# A nanobody interface on the tryptophan synthase alpha chain

The target is the tryptophan synthase alpha chain (the sequence may cover only one domain). In the bacterial enzyme, this subunit releases the indole used to make tryptophan.

Target sequence: MNRYQETFKRLSCLKEGCFIPFVVLGDPSLETSIKIIETLIKSGADALEIGIPFSDPLADGPTVQKSNLRALSKNNTFFEYFKILKQLRKKNKKLPIGILIYANLVYNQGIDNFYFQCFNSGLDSVLIADVPIEESKIFYNIANKYKINPIFICPPDADADFLYKISLYAQGFIYVLSRPGVTGIKNNTIALPRDFINKIKKYNSVPLLQGFGISNPKQIKEAISSGLSGVICGSAIINIIEKYLNQEKKMIKEIKKFTHLLKLSTKLE

Starting nanobody: EVQLVESGGGLVQTGDSLRLSCAASGSTLRILVMAWFRQAPGKQRELVARVFIDGNTNYADFAKVRFTISRDTAKQTVYLQMSSLRPEDTAVYYCAVVVDGDPYWGQGTQVTVSS

Backbone model:
Amino acid sequence: MNRYQETFKRLSCLKEGCFIPFVVLGDPSLETSIKIIETLIKSGADALEIGIPFSDPLADGPTVQKSNLRALSKNNTFFEYFKILKQLRKKNKKLPIGILIYANLVYNQGIDNFYFQCFNSGLDSVLIADVPIEESKIFYNIANKYKINPIFICPPDADADFLYKISLYAQGFIYVLSRPGVTGIKNNTIALPRDFINKIKKYNSVPLLQGFGISNPKQIKEAISSGLSGVICGSAIINIIEKYLNQEKKMIKEIKKFTHLLKLSTKLE
Amino acid sequence: EVQLVESGGGLVQTGDSLRLSCAASGSTLRILVMAWFRQAPGKQRELVARVFIDGNTNYADFAKVRFTISRDTAKQTVYLQMSSLRPEDTAVYYCAVVVDGDPYWGQGTQVTVSS
Repeated sequence: MNRYQETFKRLSCLKEGCFIPFVVLGDPSLETSIKIIETLIKSGADALEIGIPFSDPLADGPTVQKSNLRALSKNNTFFEYFKILKQLRKKNKKLPIGILIYANLVYNQGIDNFYFQCFNSGLDSVLIADVPIEESKIFYNIANKYKINPIFICPPDADADFLYKISLYAQGFIYVLSRPGVTGIKNNTIALPRDFINKIKKYNSVPLLQGFGISNPKQIKEAISSGLSGVICGSAIINIIEKYLNQEKKMIKEIKKFTHLLKLSTKLE
Repeated sequence: EVQLVESGGGLVQTGDSLRLSCAASGSTLRILVMAWFRQAPGKQRELVARVFIDGNTNYADFAKVRFTISRDTAKQTVYLQMSSLRPEDTAVYYCAVVVDGDPYWGQGTQVTVSS
């Protein structure tokens, strides 16, 4: 049983939803980014989703794009990022750790070498942000070779053929978008229809997590009550980083308070 | 070309057990995933269970207690042991596999559970 399966089993027994914060590694700096991640873990994160900085993060919204630019301005190397991820694994044996990365970075490392580094660093999953499931064959095969869970995005307008494919390939969790297949449109208030969630569940036994637009307790409670296993929260946390860039102690304090509040919102009453 | 042959379906009574099998044929197959789906009359096809090459398994909620998936890598065969069968388990059961990242489907085998 992998770390995701163990985590979701434990949360089900506790009657809690899974809370996964997303941050870009190296924003605002490597040193502060490590403190932010440690704070997220201590404040209730059940798993982590970590973005590897990229110059053209077109699948991400403006808040996350600015985070990528801040991280890139520090000129950190791919080696330095993976050194930190390996240290994070050493300190956290049971925590699921996934990365979000763009395909060009994977190609630049060599696909096999990239997944070997993920394995060697103790990562649990990879989401390749700009590769749809139809184009994922080589990544999927190599991810399975190194026992890295391939994370796939399910659009809310997925047809039956898509749902059959994702049901065969998906591992770890499925990242469910809250808006139909339109990149670049931001809406923080959209709840997924319960009928669609139930449809995905008939095709899949892998937990469903809602991404994009999660920013407050009400949205989390609605997601969990609708049958989702949890949520992924990125832009709201990154906004706190941006707001307090020059006030590290206040930044950490606000992230702690916000993360704790959102994790408490996943508990079923 | 990968070919899948399901067997073991049939008519049974409530409370009975059945074992479905699906043999995959094709030269030098490395099958990453083997799975069972089912489709009841008038309903969507749904996942029952799947098993990976490393032995890791996933089950639909309705299957977790009563059904067991297993694979025999040497025979390239996947099994579904079904116990405590109920009328709502009546469906066509489909085998599916992933070979080199490509999915393949069987023709299905009928399971009918009478009251």

No laboratory measurements were made: the structures and the binding outcomes are all computational predictions. Residues are numbered sequentially along each chain.

## The site on the target

The starting nanobody was modelled against helical target residues, including Lys137, Asn141, Tyr164, Leu168 and Lys202, and nearby loop residues such as Ala170 and Gln171. Its framework residues Phe37, Arg45, Glu46 and Leu47 covered one side. In CDR2, the Arg50 side chain hydrogen-bonded to the target's backbone at Ser167, Leu168 and Ala170. In CDR3, Ala96 and Val98 sat against Leu168, Gly101 made backbone hydrogen bonds to Asn141 and Tyr169, and Asp102 formed a salt bridge with Lys137. This design was the first template; a variant replaced it only by outperforming it.

## CDR1 and CDR3 beside Lys137, Tyr140 and Asn141

Step 1 combined V33I + D54Q + D100E. The variant underperformed the template by a wide margin in silico, and the template stayed. Val33 had lightly touched the target's Tyr140 and Leu168, Asp100 had done the same at Lys137 and Asn141, and Asp54 had no steady contact. The variant's predicted pose was too uncertain to read new contacts from. Extra length at positions 33 and 100 may have been hard to fit, but the edits were not separated.

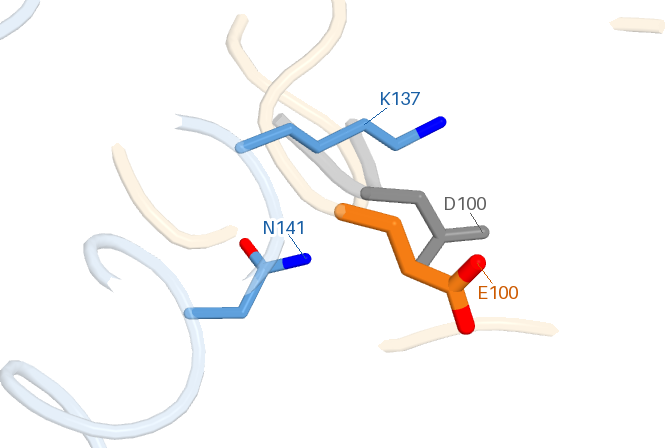
D100E in close-up, with the old side chain gray, the new one orange and the target's Lys137 and Asn141 blue. These views use one predicted model apiece and draw its polar contacts as dashes; the text goes by what most predictions agree on, which may be fewer bonds.

Step 2 tested G101R + D102R in CDR3. It fell far short of the template in silico, so neither edit was kept. Gly101 had supplied the backbone hydrogen bonds to the target's Asn141 and Tyr169, and Asp102 the salt bridge to Lys137. No reliable pose showed what replaced them. A likely contributor is charge: D102R put a positive side chain where a negative one had faced a lysine.

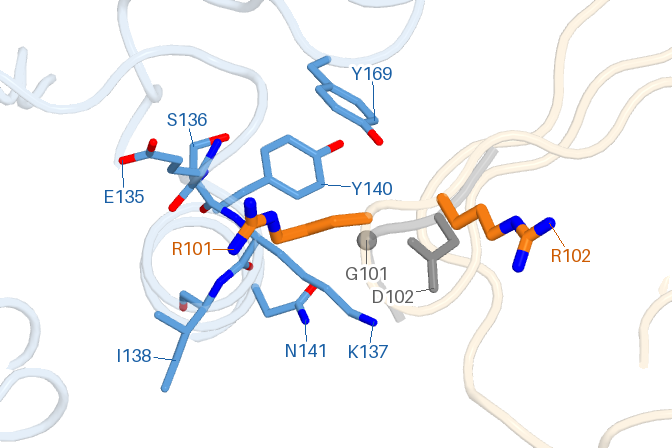
G101R and D102R laid onto the earlier design's pose, near the target's Lys137, Tyr140, Asn141 and Tyr169.

Step 3 brought together L32Q + F52L + N56S. This variant outperformed the template in silico and became the new one. In CDR1, Leu32 had only grazed the target's Tyr140 and Asn141; Gln32 packed against Tyr140 and hydrogen-bonded to Asn141. In CDR2, Leu52 kept the packing on Gln171 that Phe52 had made, while Ser56 lost Asn56's hydrogen bond to Gln5. The polar match between Gln32 and Asn141 plausibly helped, though the three edits were tested only together.

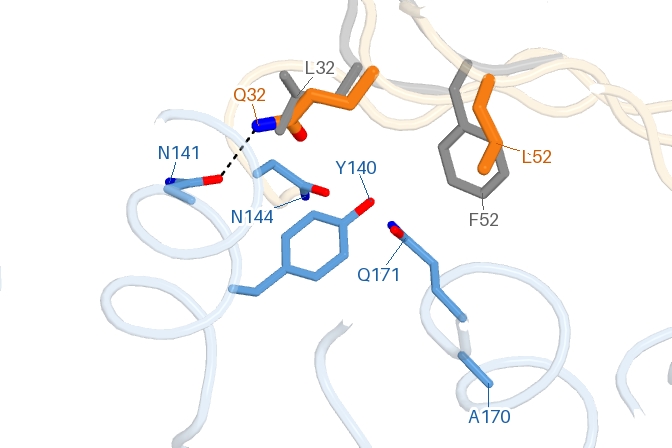
L32Q and F52L in close-up, with the target's Tyr140, Asn141, Asn144, Ala170 and Gln171.

## CDR2 and CDR3 from Gln171 to Lys165

Step 4 made L52D + D102L + P103T. In silico it underperformed heavily, and the step 3 design remained the template. Leu52 had packed on the target's Gln171, Asp102 had paired with Lys137, and Pro103 had lightly touched Leu168 and Tyr169. None of the replacements had a dependable modelled position. Losing the charge partner for Lys137 could explain part of the drop, since leucine cannot form a salt bridge.

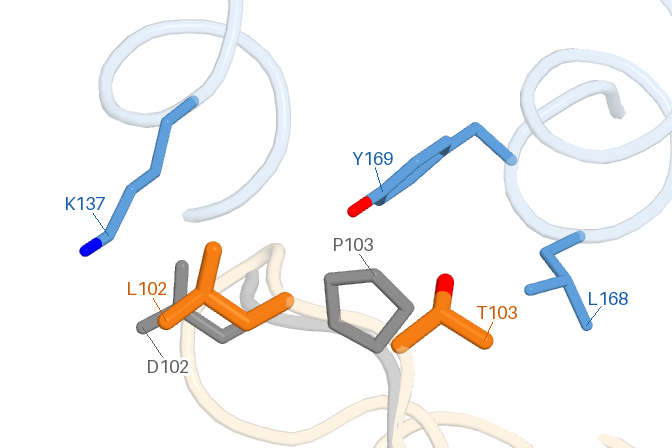
D102L and P103T laid onto the earlier design's pose, near the target's Lys137, Leu168 and Tyr169.

Step 5 paired D54W in CDR2 with P103Y in CDR3. The pair outperformed the template in silico, and both edits were carried forward. Asp54 had touched nothing steadily; the Trp54 side chain hydrogen-bonded to the target's backbone at Asn144 and packed on Lys147. Tyr103 replaced proline's light touch with packing on Lys165 and Leu168 and a hydrogen bond to Asp161. Thr57 also gained a backbone hydrogen bond to Gln5. Two larger aromatic side chains probably covered more of the target, but their shares of the gain are unknown.

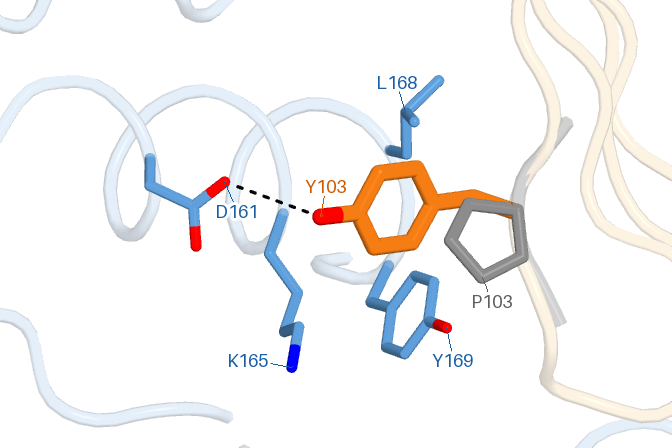
P103Y in close-up, with the target's Asp161, Lys165, Leu168 and Tyr169.

Step 6 changed I31F + V33A + I53L. Its in silico result was level with the template, which was retained. Neither Ile31 nor Phe31 had a steady contact, and Ala33 touched the target's Tyr140 and Leu168 as lightly as Val33 had. Leu53 turned a slight contact with Asn144 into packing. Elsewhere, Arg45 gained a backbone hydrogen bond to Tyr164 while Tyr103 lost its bond to Asp161, so gains and losses may have offset each other.

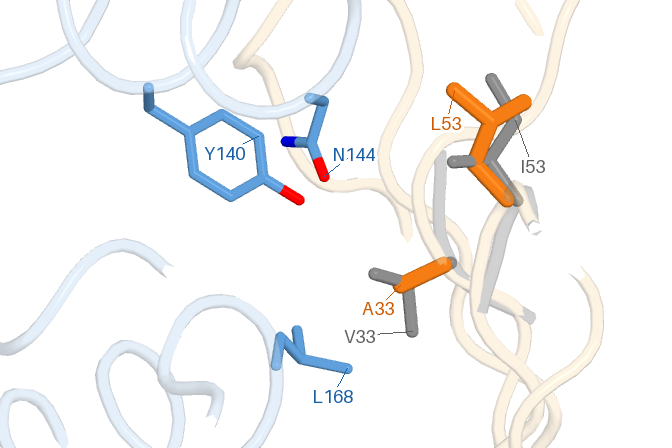
V33A and I53L in close-up, with the target's Tyr140, Asn144 and Leu168.

Step 7 tried L52N + D100H. The variant underperformed the template in silico, and the template held. Asn52 made only slight contact with the target's Gln171, where Leu52 had packed. His100 preserved the backbone hydrogen bond that Asp100 made to Asn141. The smaller, more polar side chain at 52 may therefore have cost packing, although an effect from His100 cannot be excluded.

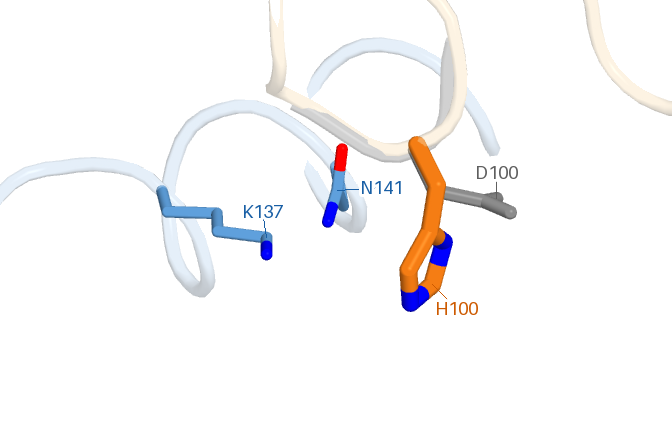
D100H in close-up, with the target's Lys137 and Asn141.

## Around Leu168 and its neighbors

Step 8 joined W54Q + N58S + A96K. It underperformed the template severely in silico and was dropped. Trp54 had held the target's Asn144 backbone and Lys147, Asn58 had packed on Ser205, and Ala96 on Leu168. The variant gave no trustworthy contacts for comparison. One plausible problem is polarity, because A96K set a charged side chain against the greasy Leu168.

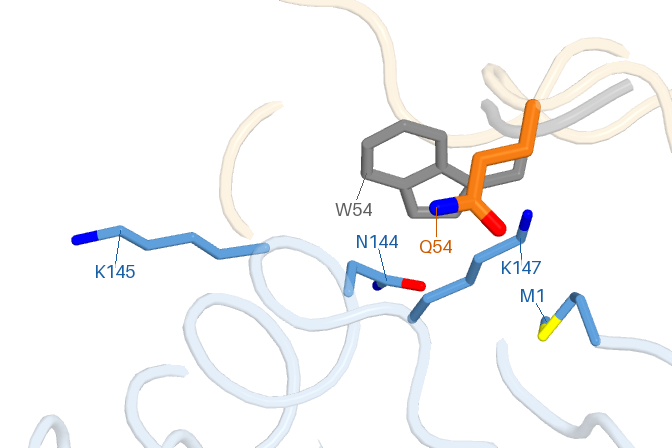
W54Q laid onto the earlier design's pose, near the target's Met1, Asn144, Lys145 and Lys147.

Step 9 put A96W + D100Q + Y103R into CDR3. The result was far below the template in silico, which again stayed in place. The edits affected Ala96's packing on the target's Leu168, Asp100's backbone hydrogen bond to Asn141, and Tyr103's contacts with Asp161, Lys165 and Leu168. Their new positions could not be modelled with confidence. Y103R may have added repulsion by bringing a positive charge near Lys165.

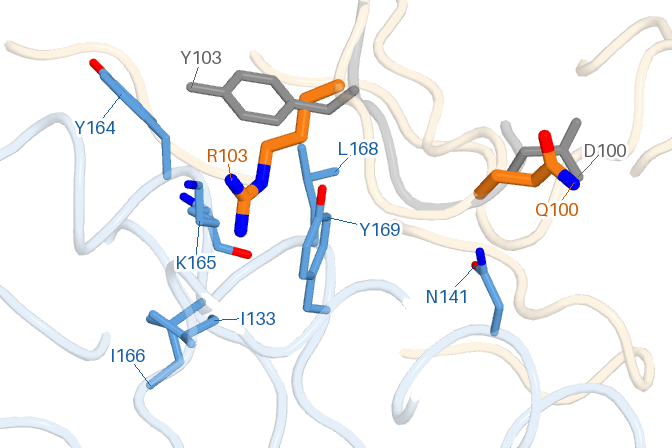
Y103R and D100Q laid onto the earlier design's pose, near the target's Asn141, Lys165, Leu168 and Tyr169.

Step 10 altered R50W + V98F + G101Y. In silico, the variant trailed the template by a large margin, leaving it unchanged. Arg50 had hydrogen-bonded to the target's backbone at Ser167, Leu168 and Ala170; Val98 had packed on Tyr140, Leu168 and Tyr169; and Gly101 had bonded through its backbone to Asn141 and Tyr169. The new arrangement was unresolved. Tryptophan has far less hydrogen-bonding capacity than arginine, which may have mattered at position 50.

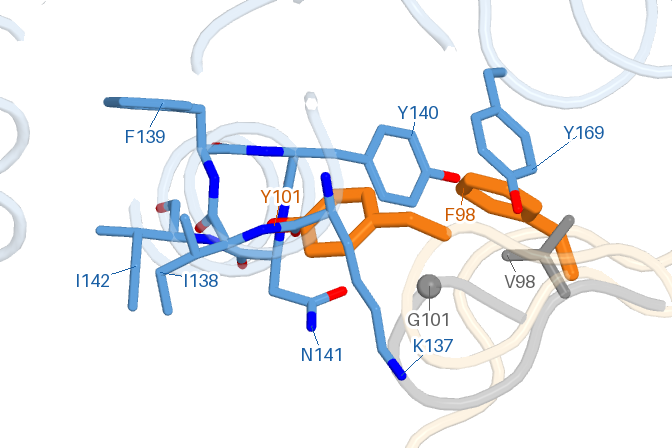
G101Y and V98F laid onto the earlier design's pose, near the target's Lys137, Tyr140, Asn141 and Tyr169.

## Gly101 and the residues around it

Step 11 made Y59F + D100L + G101S. It underperformed by a wide margin in silico, so the template survived. Phe59 touched the target's Ser205 as slightly as Tyr59 had. Leu100 lost the backbone hydrogen bond to Asn141, yet Ser101 still bonded to Asn141 and Tyr169 and added contacts with Lys137. These contacts do not explain so large a drop.

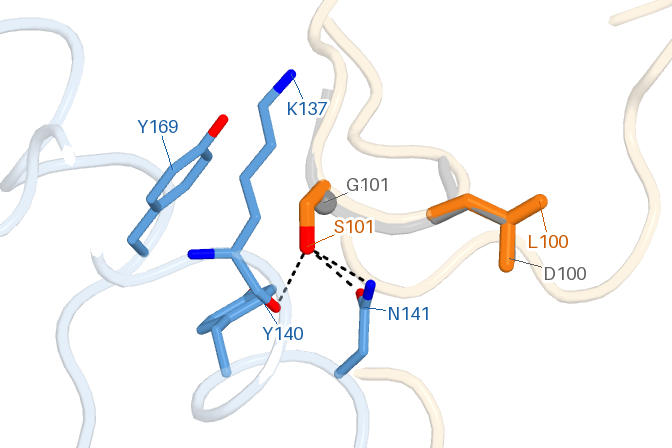
G101S and D100L in close-up, with the target's Lys137, Tyr140, Asn141 and Tyr169.

Step 12 combined T57W in CDR2 with G101N in CDR3. The variant ranked far beneath the template in silico, and neither edit was adopted. Thr57 had made a backbone hydrogen bond to the target's Gln5, and Gly101 its backbone bonds to Asn141 and Tyr169. No confident replacement contacts emerged. Both edits added bulk, which may have disturbed the fit.

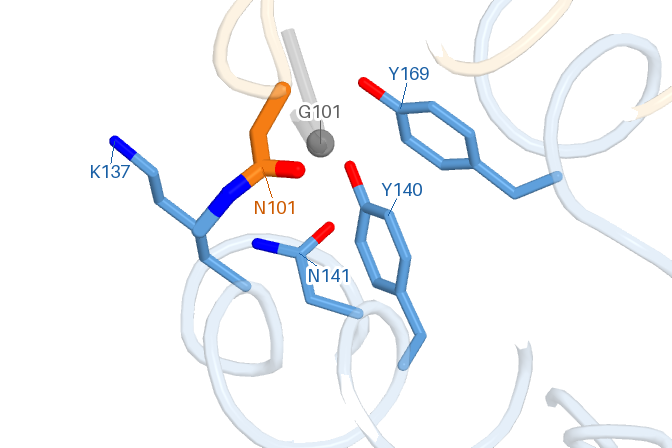
G101N in close-up, with the target's Lys137, Tyr140, Asn141 and Tyr169.

Step 13 introduced V33T + A35L + G101D. It, too, underperformed greatly in silico, and the template persisted. Val33 and Ala35 had each lightly touched the target's Leu168, while Gly101 had kept its two backbone partners. The variant's pose was not reliable enough to show what changed. Added size at 35 and 101 is a possible cause, but the trial did not isolate it.

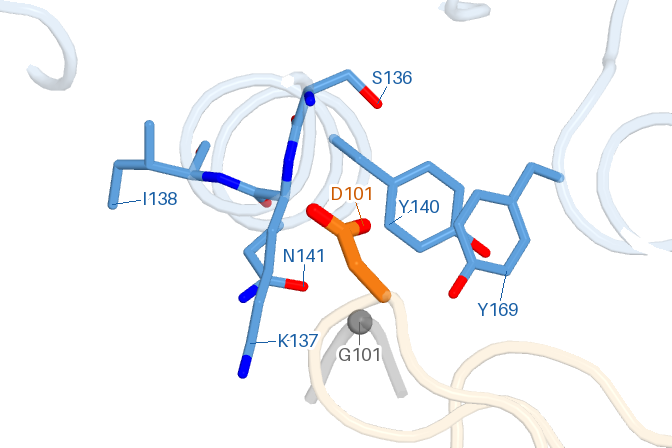
G101D laid onto the earlier design's pose, near the target's Lys137, Tyr140, Asn141 and Tyr169.

## CDR1 and CDR2 near Tyr140 and Asn144

Step 14 tested R30P + V33A + I53L. This combination outperformed the template in silico and replaced it. Neither Arg30 nor Pro30 had a steady contact, and Ala33 retained the light touch on the target's Tyr140 and Leu168. Leu53 packed on Asn144, and Asp100 gained a hydrogen bond to Asn141. V33A + I53L had merely matched the template alongside I31F, so the contacts leave open whether R30P, the absence of I31F or the combination made the difference.

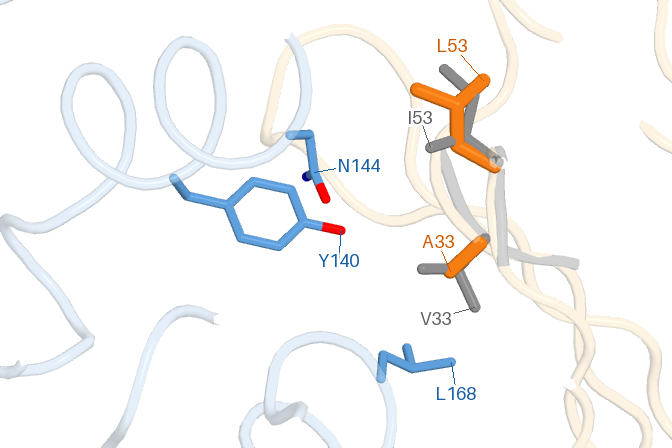
V33A and I53L in close-up, with the target's Tyr140, Asn144 and Leu168.

## The finished complex

The step 14 design was the overall best, and it outperformed the starting nanobody by a wide margin in silico.

Final nanobody: EVQLVESGGGLVQTGDSLRLSCAASGSTLPIQAMAWFRQAPGKQRELVARVLLWGSTNYADFAKVRFTISRDTAKQTVYLQMSSLRPEDTAVYYCAVVVDGDYYWGQGTQVTVSS

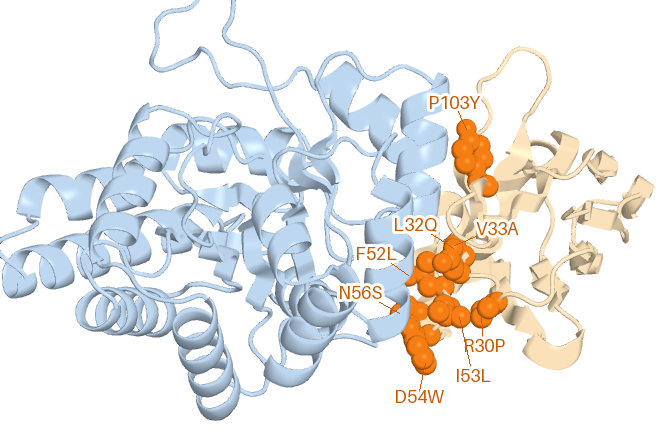
The whole final complex, with the target pale blue, the nanobody pale orange and the side chains that differ from the start shown as orange spheres.

## What this target wants from a binder

The predictions favor a polar residue at 32, where Gln32 reached Tyr140 and Asn141, and leucine at 52 and 53, packing on Gln171 and Asn144. They also favor large aromatics at 54 and 103, facing Asn144 and Lys147 on one side and Lys165 and Leu168 on the other. Arg50 appears valuable for its hydrogen bonds to the target's backbone, though it was replaced only once, alongside other edits.

In CDR3, small Ala96 suits Leu168, and Asp102 suits Lys137. Gly101 looks best left alone: Arg, Tyr, Ser, Asn and Asp there all appeared in variants that fell far behind. Asp100 was also never replaced successfully. Each of these signals comes from combined edits, so none proves a single residue's effect.

The predictions advise against positive charge near Lys137 or Lys165, a charged residue against Leu168, and polar replacements for Leu52.